Side-chain substitutions in an antibody Fv against a DUF982 protein

The Fv covers a largely helical surface of a DUF982 domain-containing protein from Mesorhizobium. Hydrophobic and acidic side chains lie together on this face, bordered by the amino-terminal segment and a charged loop. No binding measurements enter this account; every structure and effect is predicted.

Target sequence: MELHWFSPVVPVRTEKVGITLGVSNVETAAEELMKWPERGPKWNKAVQLCIDCFEDRASPQDVQKAFEEAAKEQGMLRSL

Starting Fv: VH: QITLKESGPTLVKPTQTLTLTCTVSGFSLRFYGVHWIRQPPGKALEWLGVIAPFGLLRYNAAFMSRLTITKDNSKNQVVLTMNNMDPVDTATYYCARTKNGIHAFAYWGQGTLVTVSS VL: DIQMTQSPSSLSASVGDRVTITCKASQDIKKHVAWYQQKPGKAPKLLIYDASKLQTGVPDRFSGSGYGTDFTFTISSLQPEDIATYFCQQTHTNERTFGQGTKLEIK

Backbone model:
């Protein structure tokens, strides 16, 4: 099964201090979302779009934008 | 070849918890979401929720305080749990899946009628 | 939450008749509507998706059209086996919502 790639990556912090993960696909974005404790409006939108993308109703780029917003909401977004 | 089948009790008393299992075949729960839908007798279908890859969840807001959907990918099972059942929750419960490129439900289980009465 | 208002609620027609059922969405859903057939005691069967696309194995006497908020489902020549209830559904959001159904009977 082919992954749902997007570019450029969304850089996020991880559970390991000092480690930045460059999220480049919907599958990895979904994994990271499920680890995050703050589940506000942006988190819910990103989850909705991941599900939509898995059902072929949204593009990976739609997820990328929503995931970046969820990362900001969570305080996980990092700079390149 | 793709099949879904609902199983569980057909009679539940008010205030009790309903647990239904959807057993799937011909596809992997790692890659496909499974939706729960119900239909009260003679009424419209109501979407309850979905569990998608990686355990992503969405619930109908009207039911989310009482709903839990879980799955076990290795057992090909999706489980619906609904707390505090009431006679108005009497319905046929279905699990369903979309088809690639089709946003609608192309695959349905046969459904199971759950009656909630004293 | 997107409401789907379906009409009529019931319909009686003769074999060979052209039958039309409509759905109206409470907001713009583009082409994201599906139509189902449901017979008593059975699960719904998908007939039409994306407003006008025919599901595999569905006879071409079934058709659909529409965009935005107003959608139409048509049976061009009613057959005896078409006795069923027909539902529209919006597929625009995860929170799928369904029309109330149209019960179709043959005179």
């Amino acid at each position: 099964m082919e992954l749902h790639w997007f570019s450029p990556v969304v850089p996020v912090r991880t559970e390991k201090v000092g480690i930045t993960l460059g999220v480049s696909n919907v599958e990895t974005a979904a994994e990271e979302l499920m680890k995050w404790p703050e589940r506000g409006p942006k988190w819910n939108k990103a989850v909705q779009l991941c599900i939509d993308c898995f059902e072929d109703r949204a593009s990976p780029q739609d997820v990328q934008k929503a995931f970046e917003e969820a990362a900001k909401e969570q305080g996980m977004l990092r700079s390149l | 070849q793709i099949t879904l089948k609902e199983s569980g009790p057909t009679l539940v008393k008010p205030t009790q918890t309903l647990t239904l299992t959807c057993t799937v075949s011909g596809f992997s729960l790692r890659f496909y979401g499974v939706h729960w839908i119900r239909q009260p007798p003679g009424k419209a279908l109501e979407w309850l929720g979905v569990i998608a890859p990686f355990g992503l969840l969405r619930y109908n807001a009207a039911f989310m305080s009482r709903l839990t959907i879980t799955k076990d990918n290795s057992k090909n099972q999706v489980v619906l749990t609904m707390n505090n059942m009431d006679p108005v929750d009497t319905a046929t419960y279905y699990c369903a899946r979309t088809k690639n490129g089709i946003h609608a439900f192309a695959y349905w289980g046969q459904g199971t009628l759950v009656t909630v009465s004293s | 939450d997107i409401q789907m208002t379906q009409s009529p609620s019931s319909l009686s027609a003769s074999v060979g008749d052209r039958v039309t059922i409509t759905c109206k969405a409470s907001q713009d859903i583009k082409k994201h509507v599906a139509w189902y057939q449901q017979k008593p005691g059975k699960a719904p069967k998908l007939l039409i998706y994306d407003a006008s696309k025919l599901q595999t194995g569905v006879p071409d006497r079934f058709s659909g059209s529409g965009y935005g908020t107003d959608f139409t489902f048509t049976i061009s020549s009613l057959q005896p086996e078409d006795i069923a209830t027909y539902f529209c559904q919006q597929t625009h959001t995860n929170e799928r919502t369904f029309g109330q159904g149209t019960k179709l009977e043959i005179k």

The prefixes H: and L: mark the binder's heavy and light chains, and unprefixed residues belong to the target. Numbering runs sequentially along each chain. Each mutant is built on, and compared with, the best design so far, called the parent.

1. The first mutant combines H to R at position H:103 with T to G at position L:91, and is predicted to destabilize binding. In the parent, H:H103 rests against R57, to which the L:T91 backbone hydrogen-bonds. The mutant has no reliable pose, but repulsion between the two arginines is plausible.

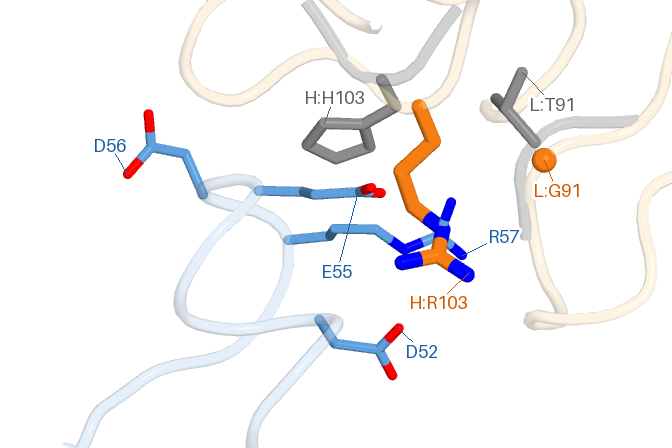
H to R at H:103 and T to G at L:91, overlaid on the parent's pose near E55, D56 and R57, with old side chains gray, new ones orange and target residues blue. These views use one predicted model apiece and draw its polar contacts as dashes; the description keeps to bonds found in a majority of the models.

2. Should the binder carry G to K at position H:55 and L to E at position H:56, its predicted affinity falls. H:L56 ordinarily occupies a hydrophobic patch formed by A30, M34, V47, I51 and F54. Burying a carboxylate there is probably costly, although the mutant's placement is uncertain and the lysine may contribute.

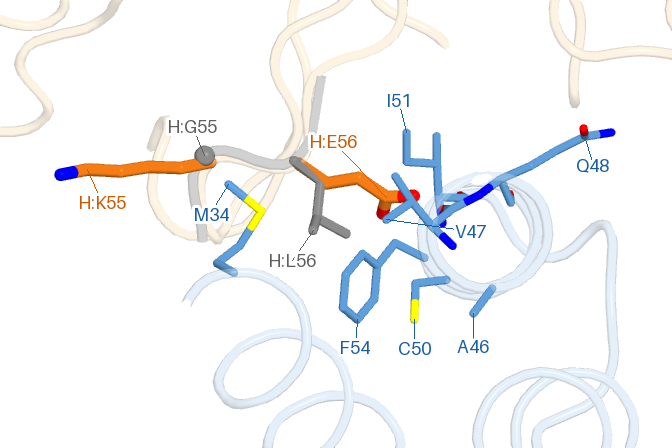
G to K at H:55 and L to E at H:56, overlaid on the parent's pose near M34, V47 and I51.

3. Computed affinity decreases following R to N at position H:58 and T to W at position L:93. H:R58 hydrogen-bonds to N44 and lies against I51, while L:T93 only grazes R57. With no dependable mutant structure, lost reach and added bulk both remain possible causes.

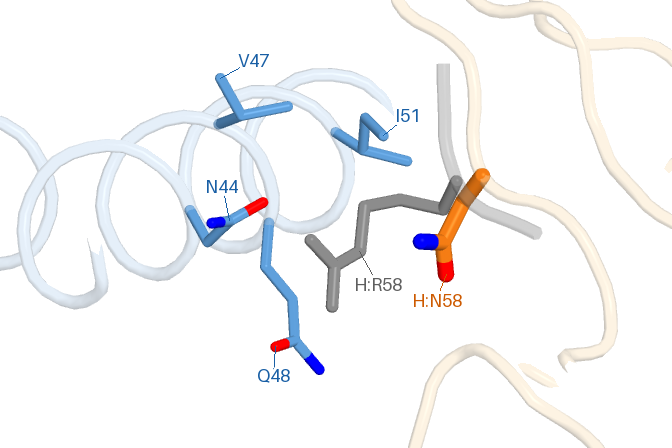
R to N at H:58, with N44, V47, Q48 and I51.

4. When H to E at position H:103 is introduced alone, modelled affinity falls. The new side chain cannot be placed with confidence. Glutamate might complement R57, but the neighbouring E55 and D56 may repel it, so this mixed surface perhaps suits histidine better than either full charge.

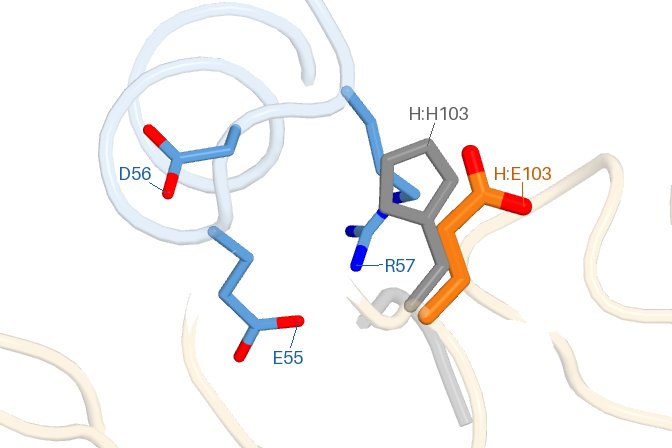
H to E at H:103, with E55, D56 and R57.

5. Pairing F to G at position H:54 with N to R at position H:100 is predicted to stabilize binding, and this mutant becomes the parent. Glycine gives up the ring's packing against E27, A30, E31 and F54, yet H:L56 gains C50, and H:R58 reaches V47 and the N44 backbone. H:R100, like the asparagine, merely brushes D56. Less bulk may let the loop settle, and positive charge may suit the acidic surface; the effects are not separated.

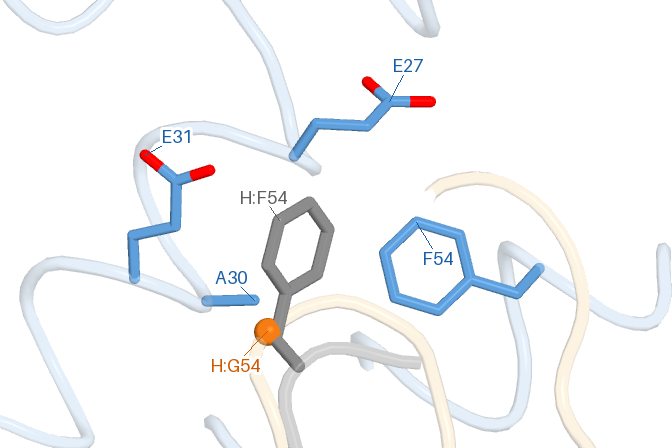
F to G at H:54, with E27, A30, E31 and F54.

6. Should the binder carry L to F at position H:56, its expected affinity falls sharply. Leucine fits among A30, M34, V47, C50 and I51, whereas phenylalanine yields no trustworthy pose. The patch appears to select for shape as well as hydrophobicity.

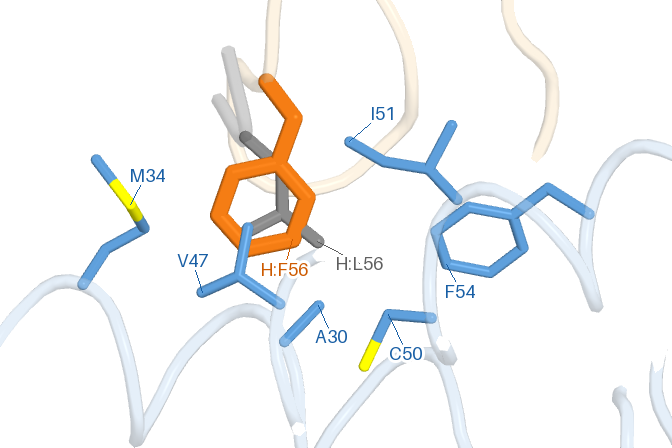
L to F at H:56, with A30, M34, V47, C50 and I51.

7. Predicted affinity increases greatly following A to F at position H:52, which is carried forward. Alanine scarcely reaches I51 and F54; the ring packs against both and against E55, probably filling vacant space. Elsewhere, H:R30 gains a hydrogen bond to T28 and a salt bridge with E31, and H:P53 meets E27, although H:H35 loses its bond to E55.

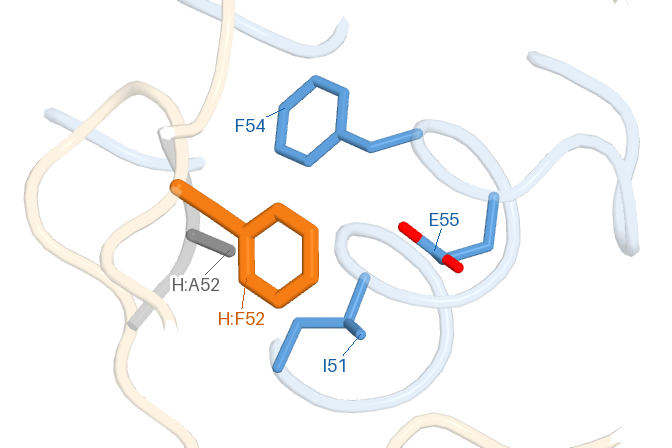
A to F at H:52, with I51, F54 and E55.

8. When G to D at position H:55 and H to Y at position L:92 enter the binder, computed affinity falls. The backbone bond from L:92 to R57 persists, and H:55 remains at the fringe of M34, while H:R100 loses its packing on H4. The local contacts explain little; aspartate may be unwelcome near an acidic surface.

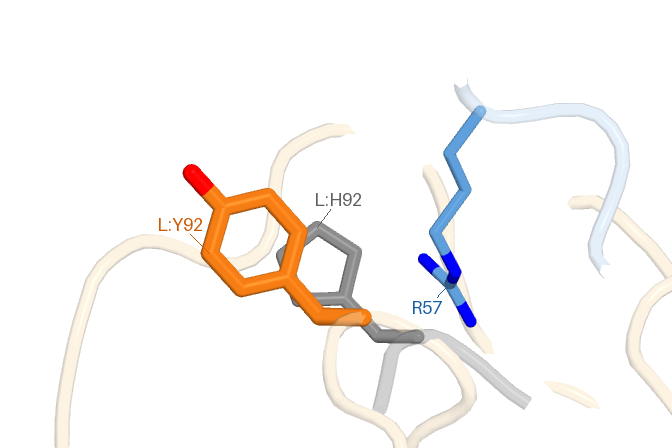
H to Y at L:92, with R57.

9. The combination of G to W at position H:55 and L to W at position H:56 is predicted to be strongly destabilizing. H:W56 keeps the leucine's partners, adds L33 and W43, and hydrogen-bonds to the A30 backbone. H:W55 hardly engages M34, and H:R58 leaves I51. As with phenylalanine, a ring at H:56 may crowd the patch, however many residues it touches.

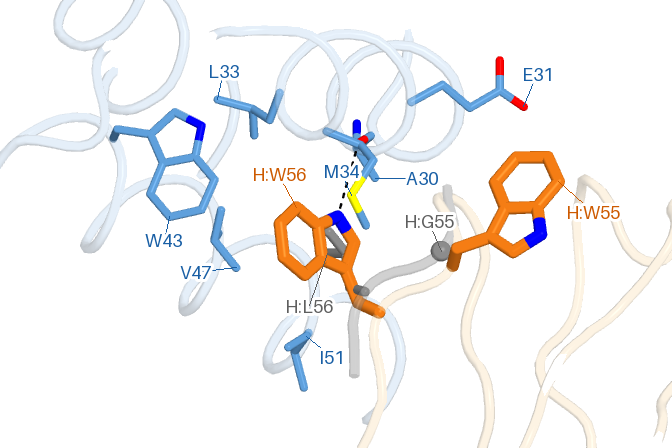
G to W at H:55 and L to W at H:56, with A30, L33, M34 and W43.

10. Should the binder carry F to V at position H:52 and G to H at position H:101, its modelled affinity drops steeply. Valine retains I51 and F54 but not E55, and the contacts of H:R30 with T28 and H:P53 with E27 disappear. New hydrogen bonds, including one from H:H101 to D56, do not compensate. Mutant 7 suggests that the missing ring is a major cause.

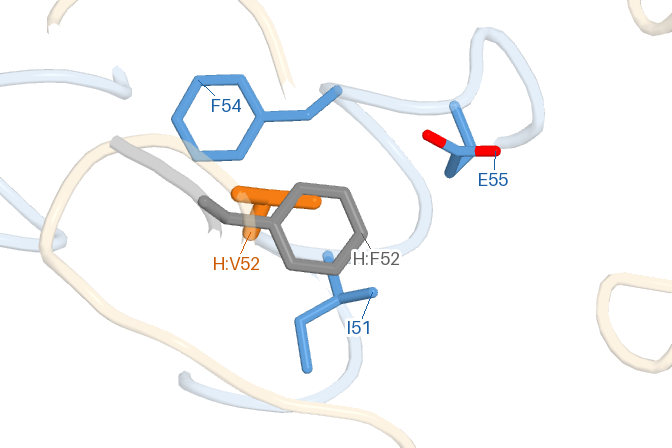
F to V at H:52, with I51, F54 and E55.

11. Expected affinity is essentially maintained following L to V at position H:57, and the parent is kept. Either side chain only skims I51, which probably explains the tolerance.

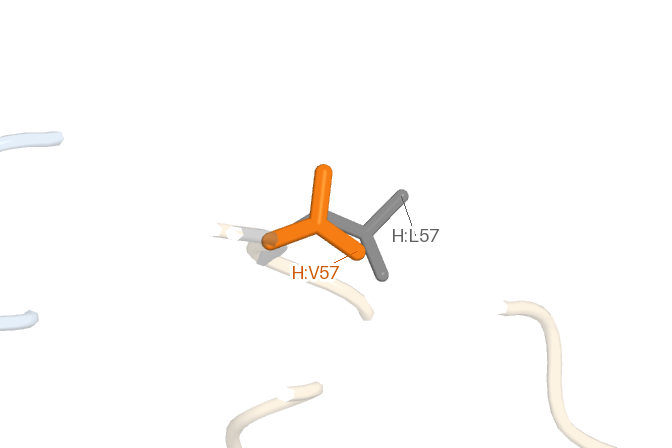
L to V at H:57, with no target residue close enough to draw.

12. When P to L at position H:53 accompanies R to G at position H:100, predicted affinity falls sharply. In the parent, H:P53 sits against E27 and F54, while H:R100 bonds to the E2 backbone, contacts H4 and forms a salt bridge with E27. The mutant cannot be placed reliably, but glycine lacks a side chain for such contacts, and losing proline may loosen CDR-H2.

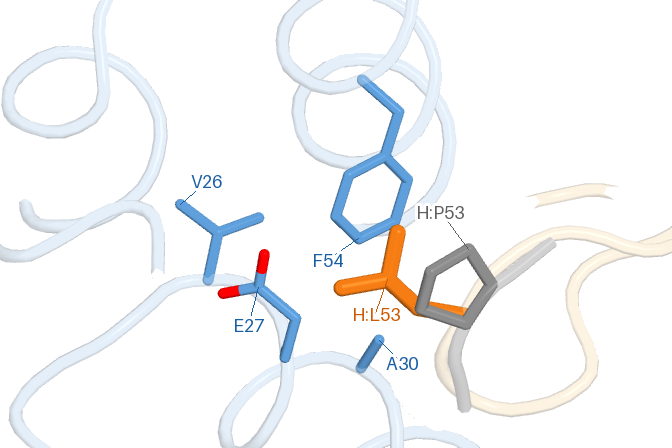
P to L at H:53, overlaid on the parent's pose near E27, A30 and F54.

13. The mutant with R to K at position H:30 and G to N at position H:54 is computed to bind far more weakly. No credible pose emerges. Lysine preserves the charge but may not span T28 and E31 as arginine does, while asparagine restores bulk close to the target helix.

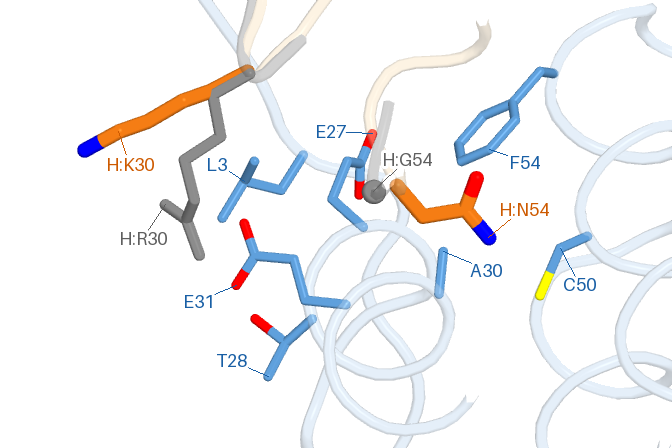
R to K at H:30 and G to N at H:54, with T28, A30 and E31.

14. Should the binder carry Y to W at position H:32 and N to T at position L:94, its predicted affinity rises, and both substitutions pass into the parent. L:T94 hydrogen-bonds to E55 and R57, which asparagine only approaches, while neither aromatic at H:32 holds a steady target contact. H:L56 regains C50, although CDR-H3 loses some contacts with E2, H4 and D56. Threonine offers the more direct explanation, but tryptophan could act indirectly.

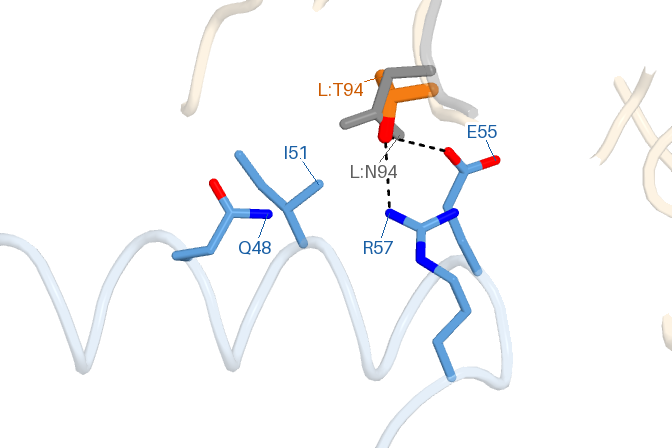
N to T at L:94, with Q48, I51, E55 and R57.

15. Modelled affinity decreases following G to P at position H:54. Proline packs against A30, E31 and M34, which glycine scarcely meets, but H:L56 loses A30 and C50, and H:H103 loses its hydrogen bond to D56. Glycine seems valuable for the room or flexibility it gives its neighbours.

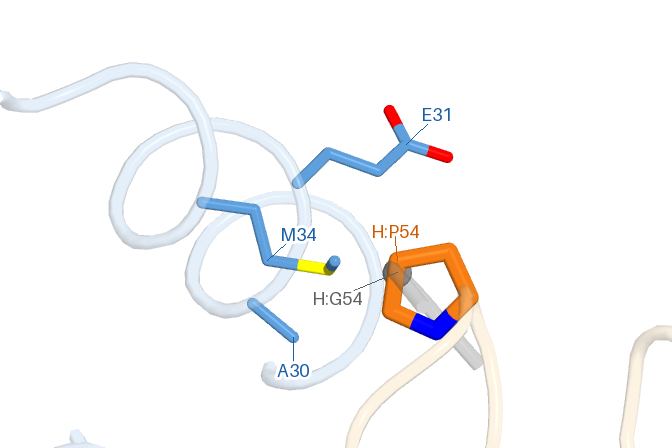
G to P at H:54, with A30, E31 and M34.

16. When F to L at position H:31 and R to L at position H:58 are introduced, computed affinity roughly holds, and the parent stays. H:L31 touches M1 as well as L3. H:L58 gives up the arginine's contacts with Q48 and I51, and L:T94 loses its bond to E55. Either these contacts matter little or the changes offset one another.

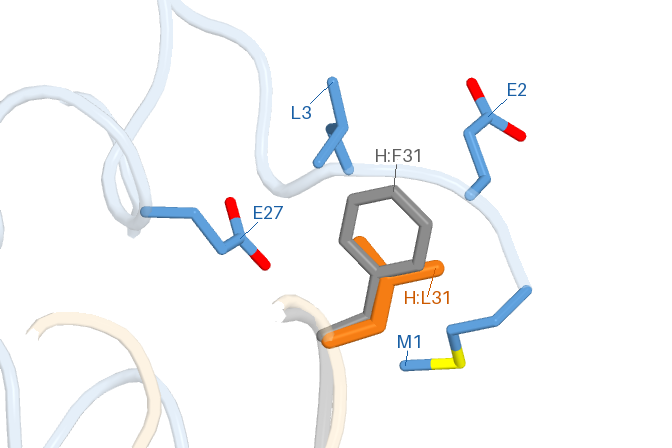
F to L at H:31, with M1, E2, L3 and E27.

17. Together, G to A at position H:54 and H to L at position H:103 are predicted to destabilize binding. Alanine presses on A30 and E31, and H:L56 again loses C50. Leucine lies against E55 and R57 but cannot reproduce histidine's hydrogen bond to D56, while R57 exchanges its bond to L:T94 for bonds to the CDR-L3 backbone. Either substitution could be responsible.

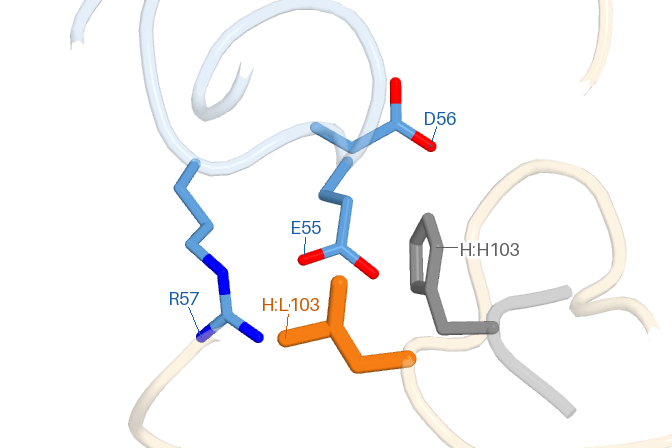
H to L at H:103, with E55, D56 and R57.

The best design overall is mutant 14, predicted to bind far better than the starting Fv. It carries Y to W at H:32, A to F at H:52, F to G at H:54, N to R at H:100 and N to T at L:94.

Final Fv: VH: QITLKESGPTLVKPTQTLTLTCTVSGFSLRFWGVHWIRQPPGKALEWLGVIFPGGLLRYNAAFMSRLTITKDNSKNQVVLTMNNMDPVDTATYYCARTKRGIHAFAYWGQGTLVTVSS VL: DIQMTQSPSSLSASVGDRVTITCKASQDIKKHVAWYQQKPGKAPKLLIYDASKLQTGVPDRFSGSGYGTDFTFTISSLQPEDIATYFCQQTHTTERTFGQGTKLEIK

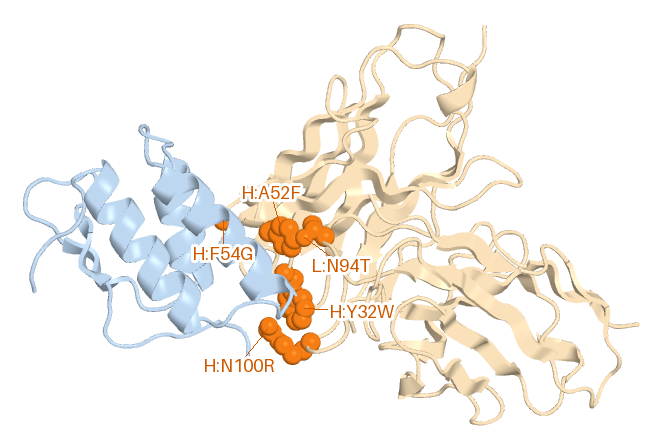
The final complex, with the target pale blue, the binder pale orange and side chains that differ from the start as orange spheres.

For this target, the predictions favor a closely fitted hydrophobic centre in CDR-H2: phenylalanine at H:52 against I51, F54 and E55, leucine at H:56 in the patch around M34 and V47, and glycine at H:54. Proline at H:53 adds packing on E27 and F54, though its contribution is not isolated.

Around this centre they favor polar partners for the charged rim. H:R30 meets T28 and E31, H:R100 bonds to H4, H:H103 to D56, and L:T94 to E55 and R57, while the unvaried L:R96 pairs with E55. Of these, only the histidine is tested alone. Positions H:31, H:57 and H:58 appear more tolerant. The predictions argue against rings at H:56, small residues at H:52, added bulk at H:54 and glutamate at H:103, and, on paired evidence only, against charge at H:55 or H:56. Extra contacts do not by themselves improve predicted binding, particularly where they disturb existing packing.